# Designing a minibinder for a bacterial bS18 acetyltransferase

The target is bacterial [ribosomal protein bS18]-alanine N-acetyltransferase.

Target sequence: MSPLDINEVLKIEDESFPKPWAASLFEKELKNPFSLSFVARLNKKDSSKLIGYIVIWLVAEEAHILNIAVHPDYRRKGIGKRLIKFIMDFLLNKSTRAVYLEVRDSNTAAQKLYRGFGFREIGIRKGYYSDNKEDAVVMGFEMNITQNLKLKSQK

Starting minibinder: DEDEIEKAMKELAKHARGMSKKELEKAIEKIKKRAKKLGLDDPYHDRMLRLIKKAKDNEEVLNQIAKAF

Structure prediction before any mutation:
Amino acid sequence: MSPLDINEVLKIEDESFPKPWAASLFEKELKNPFSLSFVARLNKKDSSKLIGYIVIWLVAEEAHILNIAVHPDYRRKGIGKRLIKFIMDFLLNKSTRAVYLEVRDSNTAAQKLYRGFGFREIGIRKGYYSDNKEDAVVMGFEMNITQNLKLKSQK
Amino acid sequence: DEDEIEKAMKELAKHARGMSKKELEKAIEKIKKRAKKLGLDDPYHDRMLRLIKKAKDNEEVLNQIAKAF
């Protein structure tokens, strides 16, 4: 993600969340030394369309998924799954020990998607989302750092 | 306002290593109460405070957090 992506990101953000991030928060994350943000683009002959994005923190051998969204017109086409797979593969190369996220209790589709990657529910944060006092499900995935090092050496 | 909370979190990150665990928890709760009054008790700020608490003894991580503000 670059500063030039932010306007397209904000359009998706506003259509994706009850309490969307402001432009200033995305701009701050671009300057944050432990924040990594990625965009998915659909390239055509004379155009490029931003169709999804993901923002993570990578710090102390842990990753945190902060924000993930897919353009409304491209949902239910596996773009969200591809974004998560990209991040999980990226984190394998970073010696990451674990990946964590929060998700709304009502967001059963996202919870099912994360469970498909092997994420497990590890806790609940009561009344976490201030807009409707909805609980957050905390999900985690433990990565096998020893297995990853062995795989790299064996080719 | 948002600058007040983020300035407080930056200062907390700078000094967290020198605090006891109990002192750090009390300082975090003070910031949480102030953030709630300002409508800044959102997931982003909560996760940053959790990161500061978890990284208490990790000088490199605390320095990165302070630079984020």

Every structure and effect described here rests on a computed assessment of the interface, not on measurement.

## Round 1: D46L/M48I/L51W

These substitutions in the binder's third helix are predicted to diminish binding sharply. In the starting design, Asp46 forms a salt bridge with target Arg125 and a hydrogen bond with target Tyr128, while binder Met48 and Leu51 rest against target Phe34 and Trp57.

The variant cannot be placed reliably, so its contacts are unknown. Losing a charge pair while crowding a hydrophobic patch with tryptophan is a plausible cause. The starting design remains the template, the best design so far, on which the next round builds.

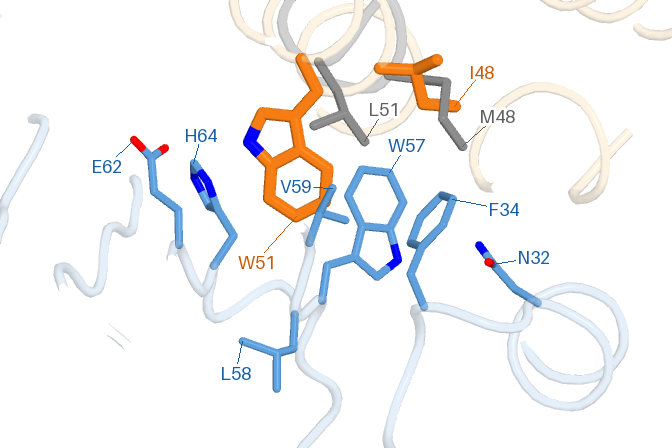
L51W and M48I near target Phe34, Trp57 and Val59, with old side chains in gray, new ones in orange and target residues in blue. Dashes in these pictures mark polar contacts in a single prediction; the discussion ignores those that don't recur across predictions.

## Round 2: D41S/K54R

Predicted affinity decreases with D41S/K54R. Binder Lys54 both lies against target Glu62 and pairs with its charge; arginine keeps the salt bridge but loses the packing. Binder position 41, in a loop, only grazes the target before and after. Arginine's broad tip may fit less well, though the loop change could also matter. Neither is kept.

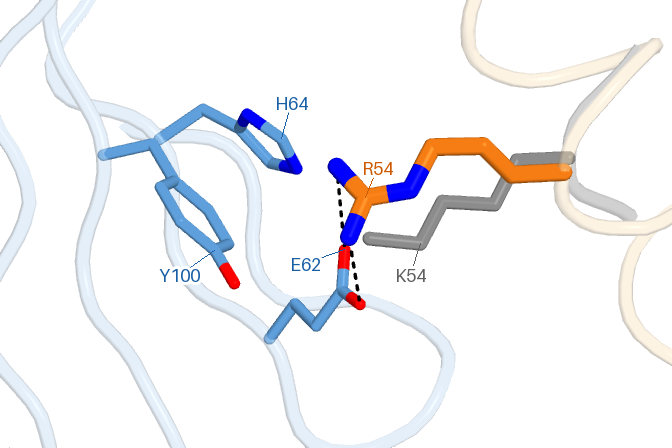
K54R beside target Glu62, His64 and Tyr100.

## Round 3: A55H/N63K

This pair is predicted to boost binding. Binder Ala55 has no lasting contact, whereas the longer histidine just reaches target Val59, Ala60 and Glu62. Binder position 63 stays out of the interface, and binder Leu51 trades target Phe34 for His64. The extra reach may help, but such light contacts do not fully explain the gain. Both substitutions enter the template.

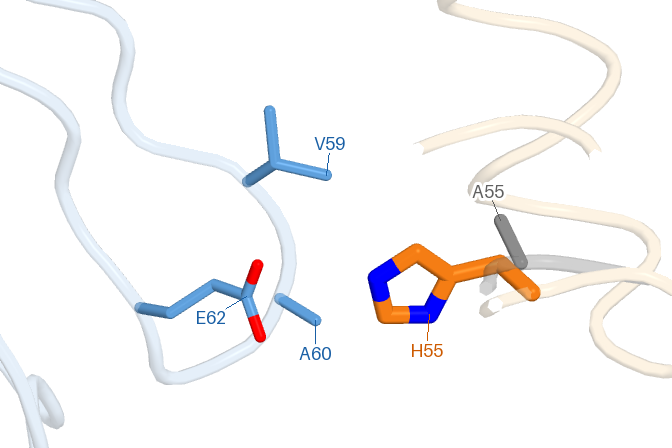
A55H beside target Val59, Ala60 and Glu62.

## Round 4: H15Q/P43E

H15Q/P43E is predicted to be neutral. Like the proline it replaces, binder Glu43 sits against target Tyr128 and Tyr129. It adds a hydrogen bond to the backbone of target Ser130 but brings its negative charge near target Asp131, and these effects may cancel. Binder position 15 makes no stable contact in either form. The template is unchanged.

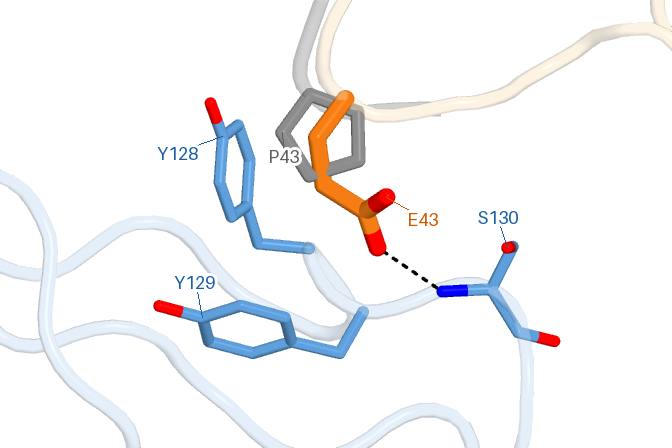
P43E with target Tyr128, Tyr129 and Ser130.

## Round 5: R47V/L51I

The combination is predicted to be deleterious. Binder Arg47 lies along target Trp57 and Leu66 and forms a salt bridge with target Glu102. Valine still packs there, while binder Arg50 takes over the bridge. Binder Ile51 keeps leucine's partners, target Trp57 and His64.

With so much preserved, the cost may lie in the helix itself, since valine and isoleucine branch close to the backbone and favor helices less. Both are dropped.

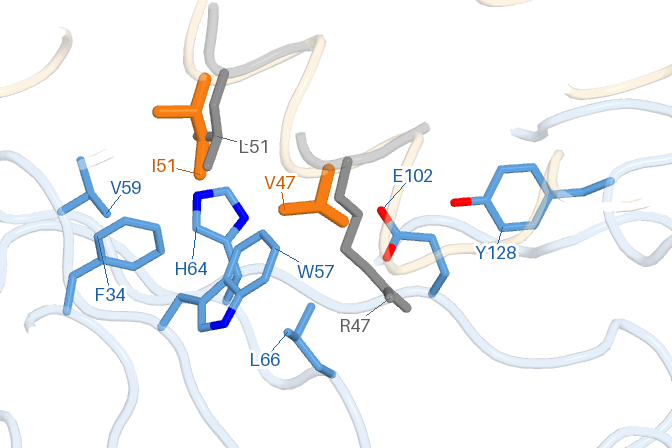
R47V and L51I among target Trp57, His64, Leu66 and Glu102.

## Round 6: M48W/Q64V

M48W/Q64V is predicted to diminish binding. Binder Trp48 retains methionine's contacts with target Phe34 and Trp57 and adds Asn32, while binder Val64 settles more firmly on target Pro33 and Phe34. However, binder Ala68 loses its hold on Phe34. The bulky indole may disturb the fit around that ring, and the pair is not carried forward.

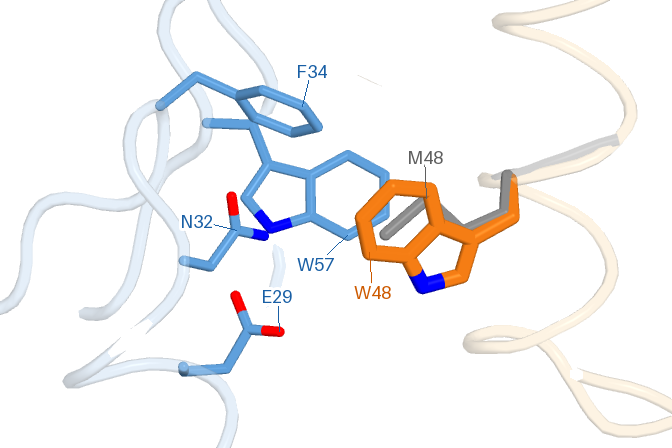
M48W near target Glu29, Asn32, Phe34 and Trp57.

## Round 7: Y44V/K54N

With these substitutions, predicted affinity decreases. Binder Tyr44 spans target Trp21, Leu25, Glu29, Trp57 and Leu66 and hydrogen bonds to Glu29. The shorter valine has no hydroxyl and reaches neither Glu29 nor Leu66. Binder Asn54, meanwhile, gives up the salt bridge to target Glu62. Either loss could account for the decline, and the template stands.

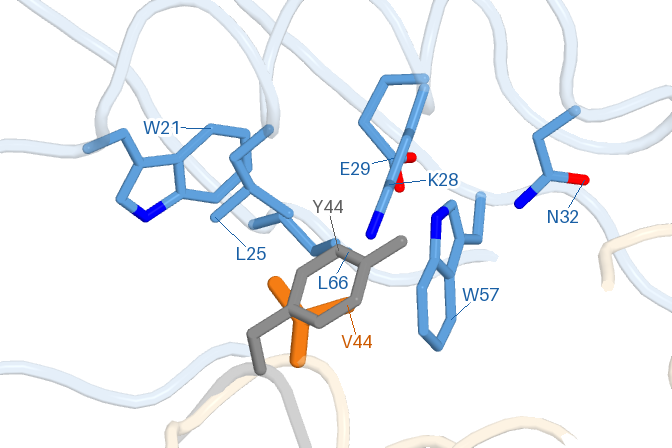
Y44V among target Trp21, Leu25, Glu29 and Trp57.

## Round 8: D46L/R47W/L51Q

This set is predicted to be severely damaging. It removes the binder's salt bridges to target Arg125 and Glu102 and puts polar glutamine where binder Leu51 meets target Trp57 and His64. No dependable model of the complex emerges, so the blame cannot be divided. The set is discarded.

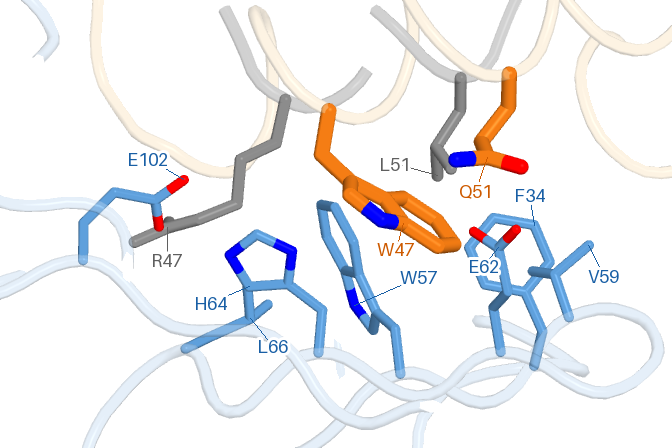
R47W and L51Q with target Trp57, His64 and Glu102.

## Round 9: D46Y/R50Y

The paired tyrosines are predicted to be deleterious. Binder Tyr46 still leans on target Tyr128, but loses aspartate's hydrogen bond to it and the salt bridge with target Arg125. Binder Tyr50 removes a positive charge near Arg125, yet only brushes the residue that arginine packed against. Relieving that repulsion apparently does not repay the lost contacts, and neither substitution is retained.

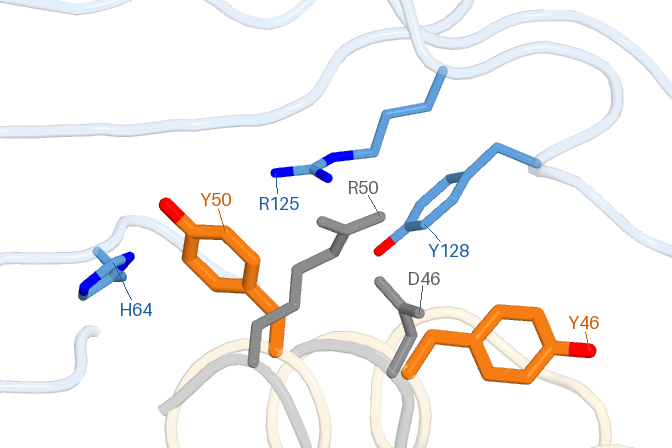
D46Y and R50Y near target His64, Arg125 and Tyr128.

## Round 10: P43E/E59P/F69N

Predicted affinity increases with this trio. At the binder's C terminus, Phe69 hardly meets target Lys28, whereas asparagine hydrogen bonds to it. Binder Glu43 again bonds to the backbone of target Ser130, and binder position 59 remains without a stable contact.

Because P43E is part of a neutral pair in round 4, the new bond to Lys28 or an effect of proline on the fourth helix may contribute, but neither is isolated. All three substitutions join the template.

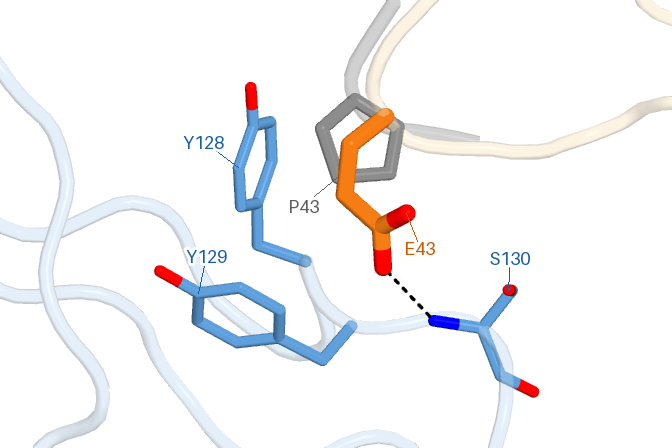
P43E alongside target Tyr128, Tyr129 and Ser130.

## Round 11: V61N/I65V/A68Q

These changes to the fourth helix are predicted to diminish binding greatly. Binder Asn61 still meets target Val59 and binder Val65 still meets target Phe34, though each offers less hydrophobic surface. Binder Gln68 only skims target Asn32 and Phe34, where alanine sat closely.

Binder Gln64 also loses Phe34, and binder Asn69 loses its bond to target Lys28, suggesting that the helix no longer seats well. The template stays as it is.

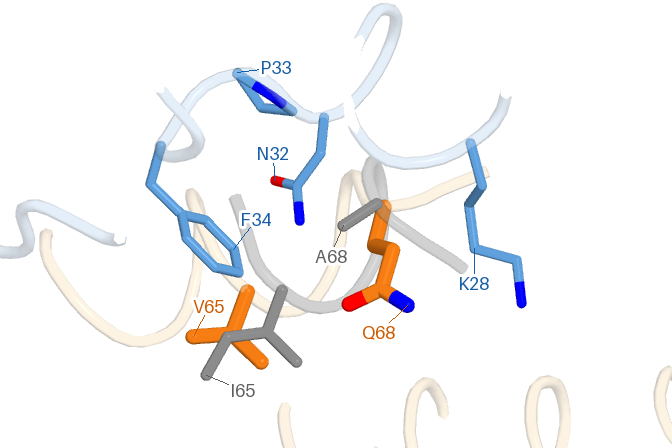
A68Q and I65V near target Asn32, Pro33 and Phe34.

## Round 12: M48V/Q64S

M48V/Q64S is predicted to be highly damaging. Binder Val48 touches target Trp57 but no longer reaches Phe34, while binder Ser64 keeps its contact with that ring. Together with round 6, this suggests that flexible methionine fits between these aromatics better than a shorter or bulkier residue, although position 64 changes in both rounds. Neither substitution is adopted.

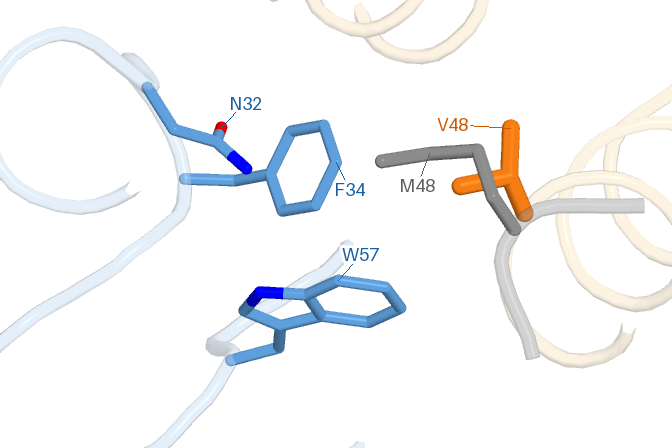
M48V beside target Asn32, Phe34 and Trp57.

## Round 13: E6D/R47D

The two aspartates are predicted to be advantageous. Binder Asp6 preserves the salt bridge to target Lys28. Binder Asp47 keeps arginine's contact with target Trp57 and hydrogen bond to target Tyr128, and now packs against His64 and Tyr128 instead of Leu66. It also replaces the salt bridge to target Glu102 with a potentially repulsive pairing.

Elsewhere, binder Glu2 gains a hydrogen bond to target Ser24, and binder Glu43 is no longer close to target Asp131. A better overall fit may outweigh the charge penalty. The pair becomes part of the template.

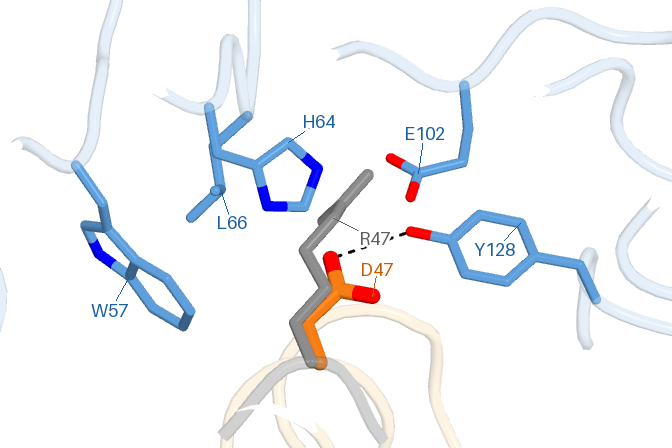
R47D among target Trp57, His64, Glu102 and Tyr128.

## Round 14: A68W/N69R

Predicted affinity decreases steeply with A68W/N69R. Binder Trp68 lies against target Lys28 and Asn32, abandoning alanine's contact with Phe34. Binder Arg69 loses the hydrogen bond to Lys28 and places a positive charge near both it and target Lys31. Excess bulk and unfavorable charge are both plausible causes, and the pair is set aside.

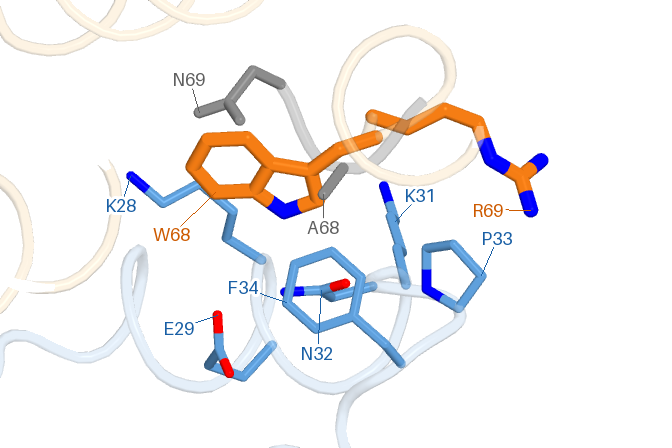
A68W and N69R near target Lys28, Lys31, Asn32 and Phe34.

## Round 15: M48Y/A68Y

These substitutions are predicted to be strongly deleterious. Binder Tyr48 keeps target Trp57 but loses Phe34, and binder Tyr68 has no persistent contact at all. The bond from binder Asn69 to target Lys28 disappears too. Large rings seem to prevent a close approach around Phe34, so the template keeps Met48 and Ala68.

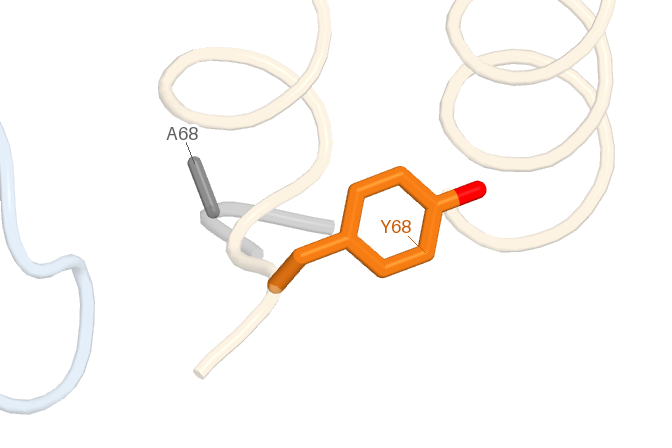
A68Y, with the old binder laid onto the new pose and no target residue near enough to draw.

## Round 16: D41Y/D47R

D41Y/D47R is predicted to diminish binding. Restoring binder Arg47 recovers the salt bridge with target Glu102 and adds a hydrogen bond to the backbone of target Leu66. Yet binder Glu2 loses target Ser24, binder Tyr44 loses target Trp21, and binder Glu43 again approaches target Asp131.

This partly mirrors round 13 and suggests that aspartate suits the wider interface, though binder Tyr41, in only glancing contact, could share the cost. The template is retained.

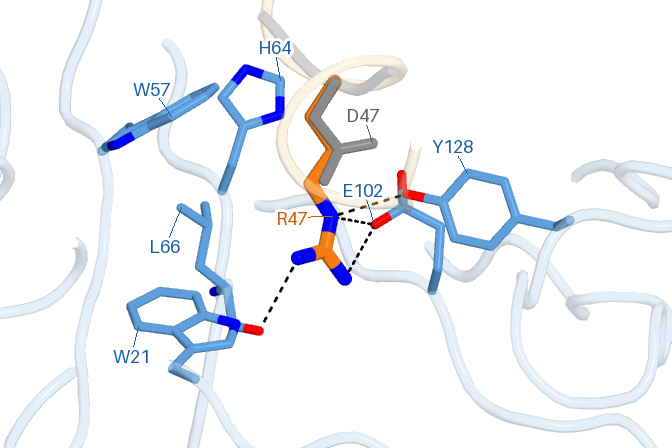
D47R with target Trp21, Trp57, Leu66, Glu102 and Tyr128.

## Round 17: D6W/D42W

The two tryptophans are predicted to be very damaging. Binder Trp6 rests on target Lys28 but cannot replace aspartate's salt bridge. In the binder's loop, Asp42 lightly touches target Lys19 and Ser130, whereas tryptophan lies against target Leu25. Binder Asp47 also loses target His64. The added hydrophobic contact seems a poor exchange for these acidic residues, and both substitutions are rejected.

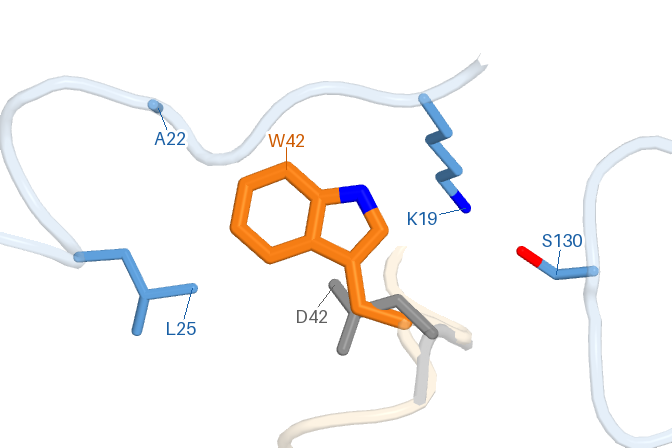
D42W near target Lys19, Ala22, Leu25 and Ser130.

## Round 18: D41Y/Y44H/A68E

Predicted affinity decreases greatly with this combination. Binder His44 preserves the hydrogen bond to target Glu29, but its smaller ring loses target Trp21 and Lys28. Binder Glu68 leaves target Asn32 and Phe34, and neighboring Asn69 loses its bond to Lys28. Binder Tyr41 remains peripheral. Reduced packing at positions 44 and 68 is a likely explanation, and none of the three is kept.

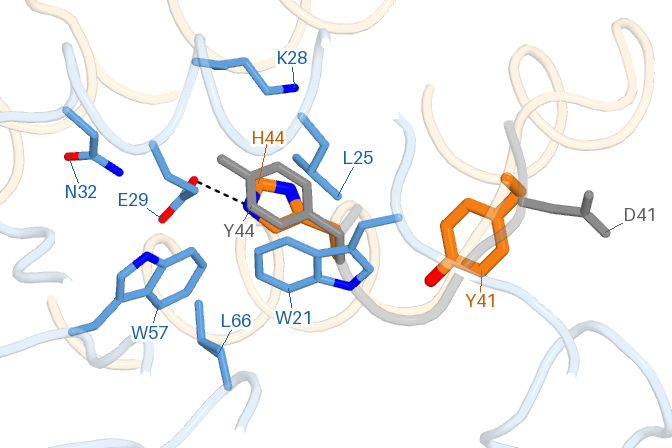
Y44H and D41Y with target Trp21, Leu25, Lys28, Glu29 and Trp57.

## The final design: E6D/P43E/R47D/A55H/E59P/N63K/F69N

The best design is the template from round 13, which includes the substitutions from rounds 3 and 10. Its predicted binding is far better than that of the starting design, and its interface is modelled with confidence.

Final sequence: DEDEIDKAMKELAKHARGMSKKELEKAIEKIKKRAKKLGLDDEYHDDMLRLIKKHKDNPEVLKQIAKAN

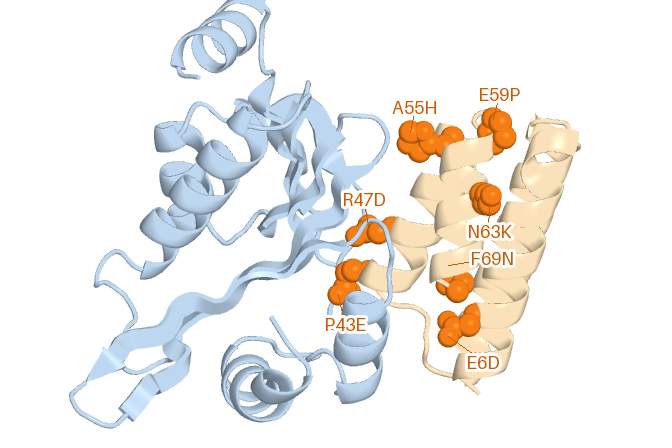
The final complex, with the target in pale blue, the binder in pale orange and side chains that differ from the start as orange spheres.

## What this target wants from a binder

The predictions favor a closely fitted hydrophobic core around target Trp57, Phe34 and Val59. On the binder's third helix, that means tyrosine at 44, for broad packing and a hydrogen bond to target Glu29, flexible methionine at 48 and leucine at 51. The fourth helix contributes aliphatic Val61 and Ile65, the long side chain of Gln64 and a small alanine at 68.

Around this core, they favor polar partners: binder Asp6 and Asn69 for target Lys28, binder Lys54 for target Glu62, binder Glu43 for target Ser130, and binder Asp47 for target Tyr128, despite nearby Glu102. Binder His55 adds packing on target Val59. Binder Asp46 has no steady contact in the final model, but every variant replacing it fares worse.

The predictions argue against enlarging binder Ala68, shrinking Tyr44, replacing Met48 with a short or aromatic residue, and trading the binder's aspartates for large hydrophobic side chains. Since every round changes several residues together, these preferences are inferred from combinations.